# Editing a minibinder against an anti-sigma factor antagonist

Target, an anti-sigma factor antagonist from Gammaproteobacteria: MAGTETLNLPNRFDYSHHRKFDESYASLLSDETCKEIILDFSRVEYIDSAAIGMIVLLQKKCTNLQKIAKIKGAYGATVDILDMAHMQKLFEFI

Starting binder, 66 residues: SFEEFEEMLEMFKSLLKDNGKEIREYLKNGDSPEKIRERLRFLADFAEFLFELYEEAEEEEEEENQ

Modelled complex:
Amino acid sequence: MAGTETLNLPNRFDYSHHRKFDESYASLLSDETCKEIILDFSRVEYIDSAAIGMIVLLQKKCTNLQKIAKIKGAYGATVDILDMAHMQKLFEFI
Amino acid sequence: SFEEFEEMLEMFKSLLKDNGKEIREYLKNGDSPEKIRERLRFLADFAEFLFELYEEAEEEEEEENQ
Repeated sequence: MAGTETLNLPNRFDYSHHRKFDESYASLLSDETCKEIILDFSRVEYIDSAAIGMIVLLQKKCTNLQKIAKIKGAYGATVDILDMAHMQKLFEFI
Repeated sequence: SFEEFEEMLEMFKSLLKDNGKEIREYLKNGDSPEKIRERLRFLADFAEFLFELYEEAEEEEEEENQ
């Protein structure tokens, strides 16, 4: 519980969500007690490659701060997009 | 920021390489054209994201130089 935070991604996760996504994790990166950030894709029905770029930027920030980023709950076409982007190289899927 | 743009530009180079290899294999094997179209759409969307990220970096720089 302590040290892990979950971000619930929206039904449509694309560049239009960019500012809300950045805002949702900013305080977590500054929180020294937060060691893991979980991206929950269980509600996501649509994702584009801009969203892939957005989560990669988050993962790089996590690595620089010695935090771990994970992905959970992806299904359907979202899995295909994450596969085309080789996200298994950067995230642990739980 | 321009740093974020550069990082994503490097990612695009990797995506183009990997997806290009998949497309060449699909063509050789006579695979479904839809698989090729999906990879091309993914690459095109990422290029659009690069354009948007660059414009955002320009706006940030202009705001800092007011």

The site is largely helical. The binder's first helix lies along target G53, V56, L57, K60 and K61 and reaches A85 and the loop residue H86. Its second helix meets target S49, A50, I81, M84 and the loop residue Y15.

However believable they look, all structures and binding effects here are computed, not measured. Each trial edits the baseline, meaning the best binder so far.

## Trial 1: E52->K, E56->L

Only variants that improve binding are worth keeping. Does E52->K with E56->L qualify?

Result: It qualifies; predicted binding goes up, and this becomes the baseline. On the second helix, binder K52 rests against target Y15 as E52 did. Binder L56 gives up a hydrogen bond to Y15 and only grazes target H18. Removing negative charge here may help, but the contacts show no clear gain.

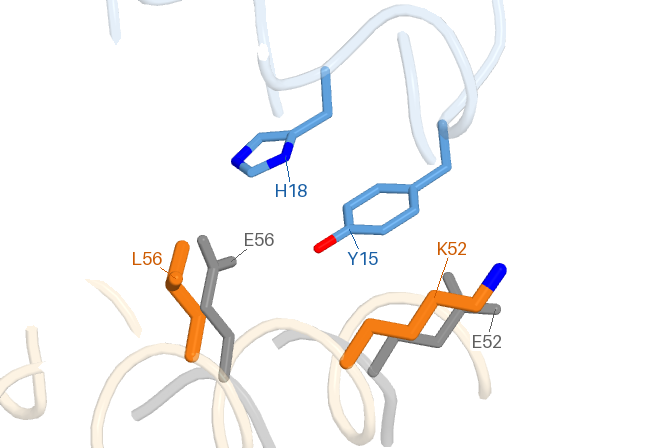
E52->K and E56->L near target Y15 and H18, with old side chains gray, new ones orange and target residues blue. These views use one predicted model apiece and draw its polar contacts as dashes; only those that persist from model to model count as bonds in the text.

## Trial 2: M11->F, D45->G

Do M11->F and D45->G affect how the binder binds?

Result: They seem to: predicted binding improves, and both are kept. On the first helix, binder M11 meets target V56, whereas F11 also reaches I52 and M87. The ring plausibly fills this hydrophobic patch better. Binder position 45 skims target S49 either way, though losing its charge could contribute.

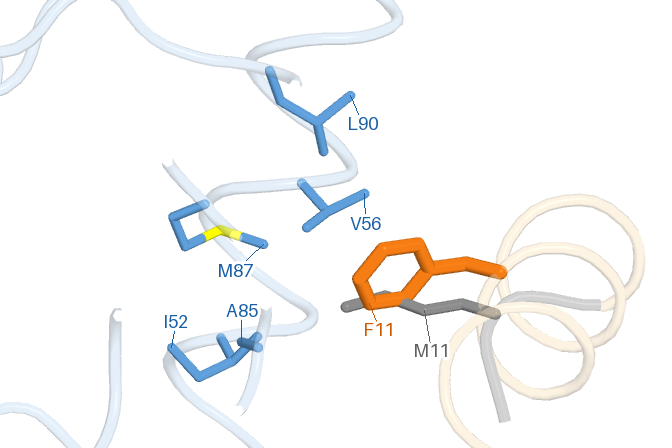
M11->F with target I52, V56, A85, M87 and L90.

## Trial 3: D18->A, F42->I, F49->P

Do D18->A, F42->I and F49->P leave binding unchanged?

Result: No, predicted binding falls sharply. Binder A18 loses the salt bridge to target K89. Binder I42 keeps a backbone hydrogen bond to target S49 but loses the packing against S49, I81, M84 and A85. Binder P49 retains target A50 without Y15 or G53, and proline may distort the helix. Any of these could be responsible.

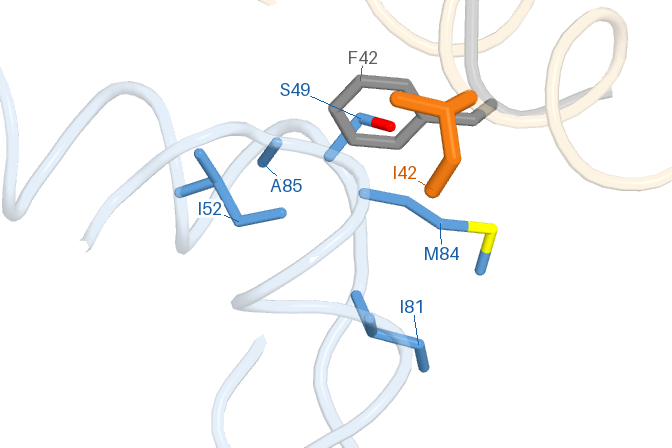
F42->I with target S49, I52, I81, M84 and A85.

## Trial 4: D18->E, E38->R, E58->V

Is the D18->E, E38->R, E58->V variant better, worse or a tie?

Result: A predicted tie, so the baseline stands. Binder E18 stays against target H86 but drops the K89 salt bridge, suggesting that bridge is dispensable. Binder position 38 still only brushes target M84, and 58 makes no lasting contact.

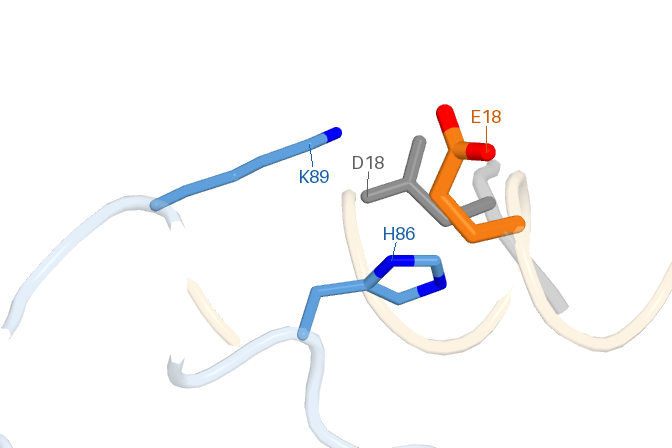
D18->E with target H86 and K89.

## Trial 5: F46->W, L56->H

Does F46->W with L56->H earn a place by improving binding?

Result: It doesn't; predicted binding drops steeply. Binder W46 adds target I52 to the S49 and G53 that F46 covers, and binder H56 gains target H18. These added contacts don't explain the loss, although tryptophan may be too bulky for a close fit between helices.

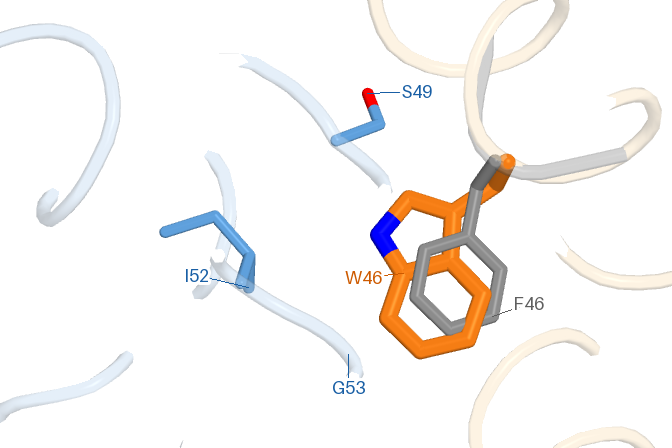
F46->W with target S49, I52 and G53.

## Trial 6: E38->R, R39->K, F49->Y

Do E38->R, R39->K and F49->Y have any effect on binding?

Result: They seem to: modelled binding improves, giving a new baseline. Binder Y49 covers target Y15, A50 and G53 just as phenylalanine does. Binder K39 keeps its contact with target M84, and R38 stays marginal. Elsewhere, binder E22 gains a hydrogen bond to target H86. No single edit can take the credit.

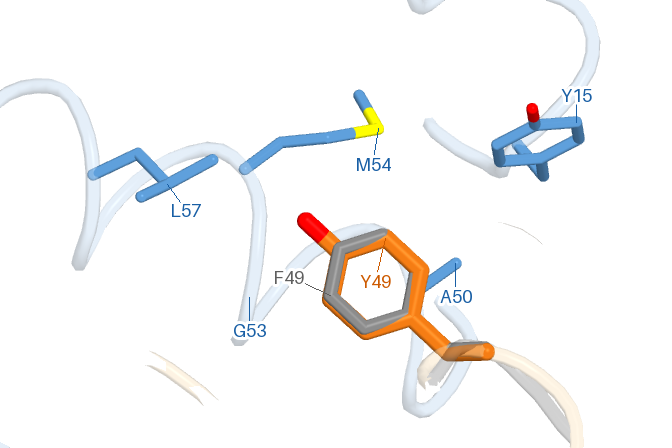
F49->Y with target Y15, A50, G53, M54 and L57.

## Trial 7: E4->D, E7->T

Is binding unchanged by E4->D and E7->T?

Result: Yes, it is predicted to stay about level, and neither edit is kept. Binder D4, though shorter, preserves the contact with target L57 and the salt bridge to K61. Binder T7 still touches target K60, while binder M8 slips off it.

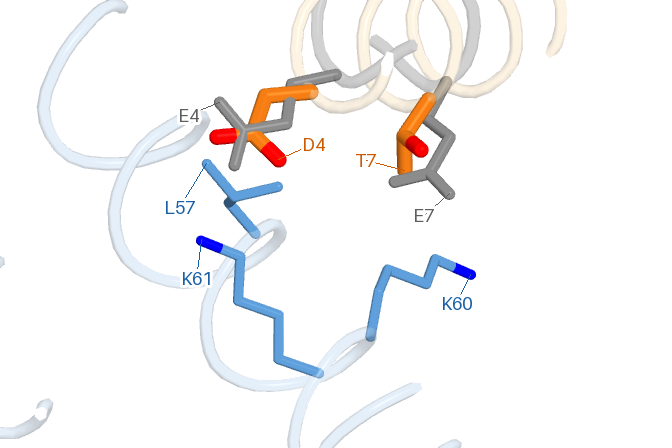
E4->D and E7->T with target L57, K60 and K61.

## Trial 8: F42->Y, K52->R

Which tag fits F42->Y with K52->R: better, worse or tie?

Result: Worse, by a wide predicted margin. Binder Y42 keeps target S49, M84 and A85 but loses I52 and I81, perhaps because this greasy pocket cannot accommodate a hydroxyl. Binder R52 meets target Y15 as before, making position 42 the likelier cause.

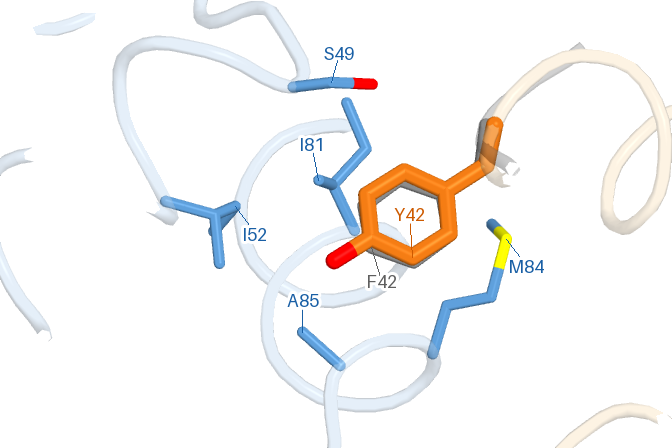
F42->Y with target S49, I52, I81, M84 and A85.

## Trial 9: E4->D, D18->I, Y49->F

If only gains in binding count, does E4->D, D18->I, Y49->F qualify?

Result: It doesn't; predicted binding goes down. Binder D4 and F49 keep their partners. Binder I18 touches target H86 but cannot pair with K89, and binder F42 loses target I52. That bridge also breaks in the trial 4 tie, so its loss alone is an unconvincing explanation.

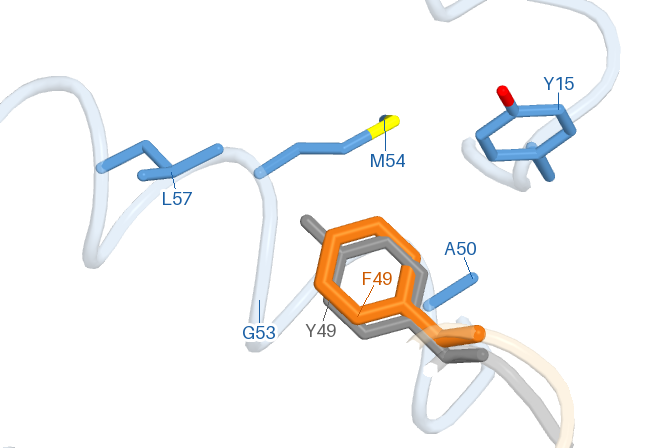
Y49->F with target Y15, A50, G53, M54 and L57.

## Trial 10: E4->D, R41->N, Y49->F

Do E4->D, R41->N and Y49->F affect binding?

Result: Apparently so: computed binding weakens. The edited residues keep their contacts, and binder position 41 has no stable ones. Elsewhere, binder E7 and M8 leave target K60 and binder F11 leaves target I52, while binder L53 gains target L57. The first helix may have shifted.

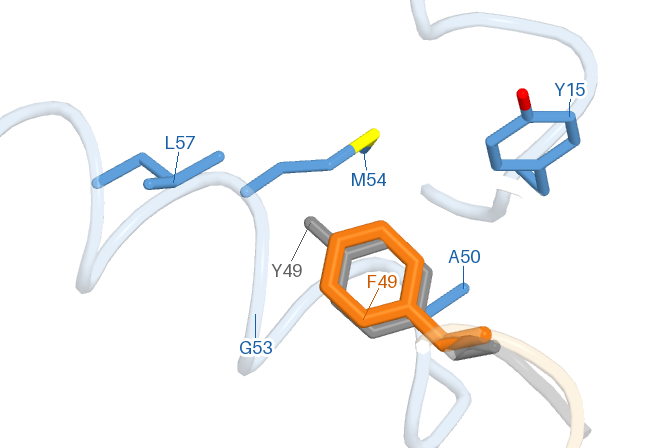
Y49->F with target Y15, A50, G53, M54 and L57.

## Trial 11: F46->Q, Y49->F

Do F46->Q and Y49->F leave binding where it is?

Result: No, predicted binding falls a long way. Binder Q46 trades ring packing over target S49 and G53 for a hydrogen bond to the S49 backbone. Binder F49 spreads to target M54 and L57, but binder F11 loses target I52 and binder N19 loses its hydrogen bond to the M84 backbone. Together with trial 5, this suggests position 46 needs a nonpolar group of phenylalanine's size.

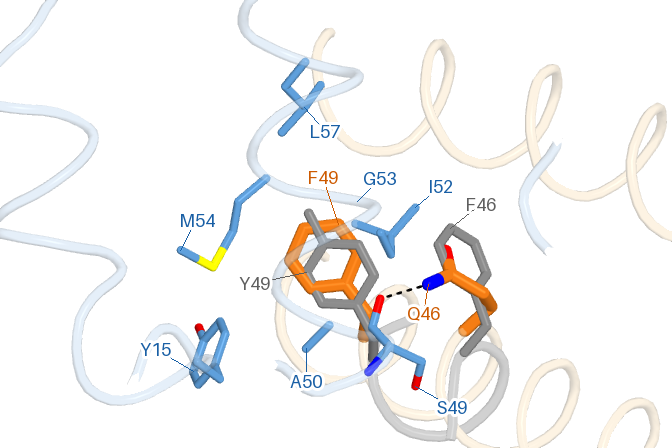
F46->Q and Y49->F with target Y15, S49, A50, I52, G53, M54 and L57.

## Trial 12: E4->D, M8->A, K17->R

Is the E4->D, M8->A, K17->R variant better, worse or a tie?

Result: Better in the prediction, and it becomes the baseline. Binder M8 spans target G53, V56, L57 and K60, whereas A8 only grazes L57. Yet binder F11 gains target L90 and binder Y49 gains target M54, so the smaller residue may let the helices settle. Binder D4 keeps its salt bridge and R17 has no regular partner; their shares are unresolved.

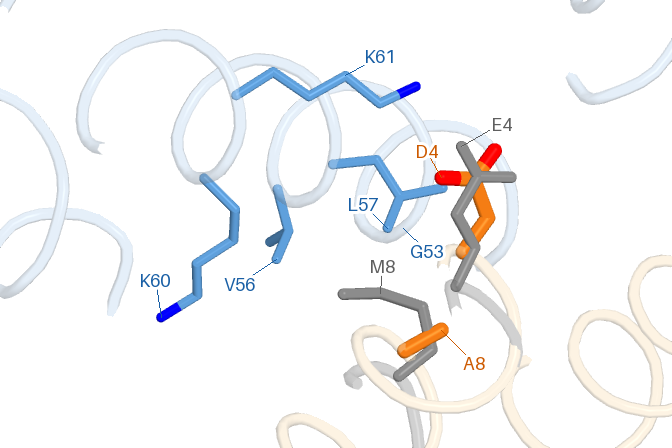
E4->D and M8->A with target G53, V56, L57, K60 and K61.

## Trial 13: E7->T, Y49->F

Does E7->T with Y49->F qualify as an improvement?

Result: It doesn't; predicted binding is flat. Binder T7 sits more firmly against target L57 and K60, and binder F49 retains all of tyrosine's partners. The hydroxyl at 49 therefore seems inessential here.

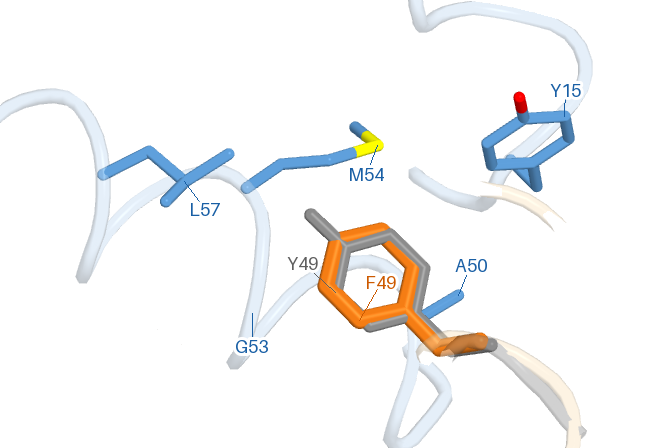
Y49->F with target Y15, A50, G53, M54 and L57.

## Trial 14: L15->I, A44->I, Y49->F

Do L15->I, A44->I and Y49->F change how the binder binds?

Result: They seem to: predicted binding weakens. Binder I15 nearly loses target A85, while binder D18 leaves target H86 and binder F42 leaves target I81. Binder I44 stays clear of the target and F49 keeps its contacts. Isoleucine, branching nearer the backbone, may fit position 15 less well than leucine.

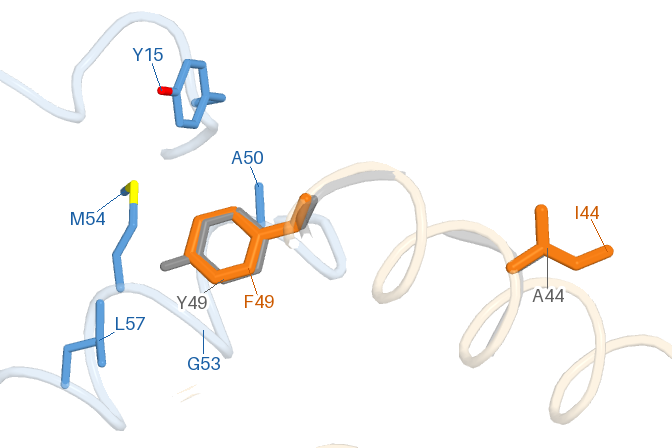
Y49->F and A44->I with target Y15, A50, G53, M54 and L57.

## Trial 15: F42->I, G45->K

Do F42->I and G45->K leave binding unchanged?

Result: No, modelled binding drops heavily. Binder I42 keeps target M84 and the backbone hydrogen bond to S49, but no longer nestles against S49, I52, I81 or A85. Binder N19 loses its bond to target M84, and binder K45 merely skims target S49. As in trial 3, isoleucine probably underfills the pocket.

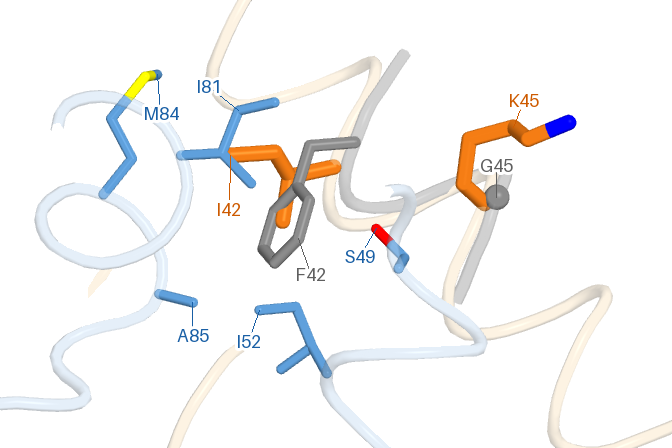
F42->I and G45->K with target S49, I52, I81, M84 and A85.

## Trial 16: A8->I, F11->V

Which tag fits A8->I with F11->V: better, worse or tie?

Result: Worse, as predicted by the computation. Binder I8 gains packing against target V56 and L57, but binder V11 holds only V56, abandoning I52, M87 and L90. Extra bulk at 8 apparently cannot replace the ring's reach at 11.

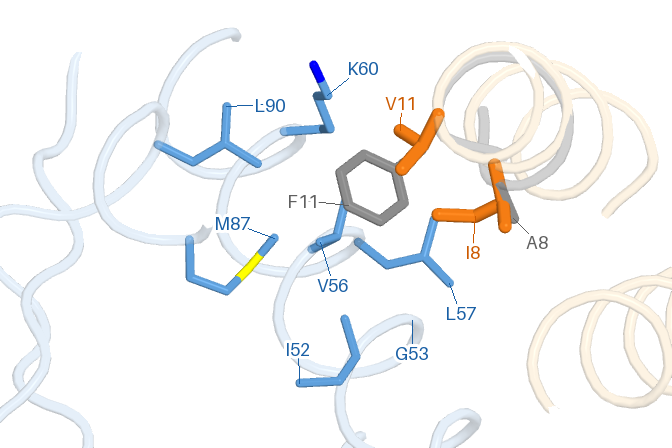
A8->I and F11->V with target I52, G53, V56, L57, K60, M87 and L90.

## Trial 17: E7->D, K52->R

Does E7->D with K52->R make the cut by improving binding?

Result: It doesn't; predicted binding holds about steady. Binder D7 leans on target K60 and binder R52 stays against target Y15, while binder F42 loses target I81. Arginine seems tolerated, which further implicates F42->Y in trial 8.

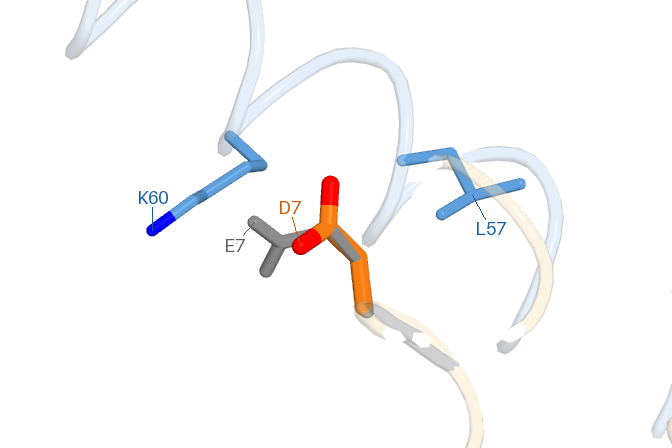
E7->D with target L57 and K60.

## The overall best design

The trial 12 design, which includes the edits of trials 1, 2 and 6, is predicted to bind far better than the start, with a confidently modelled interface.

Final sequence: SFEDFEEALEFFKSLLRDNGKEIREYLKNGDSPEKIRRKLRFLAGFAEYLFKLYELAEEEEEEENQ

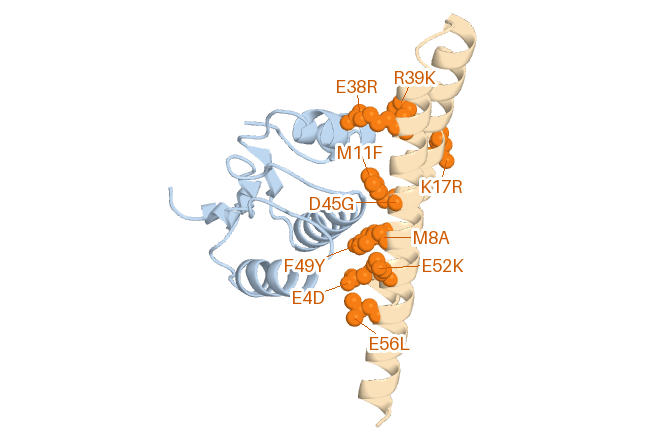
The whole final complex, with the target pale blue, the binder pale orange and side chains that differ from the start as orange spheres.

## What this target wants

The predictions favor an aromatic core, although every edit was tested alongside others. Binder F42 fills the pocket of target I52, I81, M84 and A85, and binder F46 covers target S49 and G53. Binder F11 reaches target I52, V56, M87 and L90. Binder position 49 needs a ring over target Y15, A50, G53 and M54, with tyrosine the safer choice, as phenylalanine variants at best tie.

Around this core, they favor a small residue at binder position 8, leucine at 15, an acid at 4 facing target K61, and lysine or arginine at 52. Binder D18, N19 and E22 supply polar contacts to target K89, M84 and H86, while position 7 is tolerant.

They disfavor isoleucine or tyrosine at binder position 42, tryptophan or glutamine at 46, valine at 11 and proline at 49.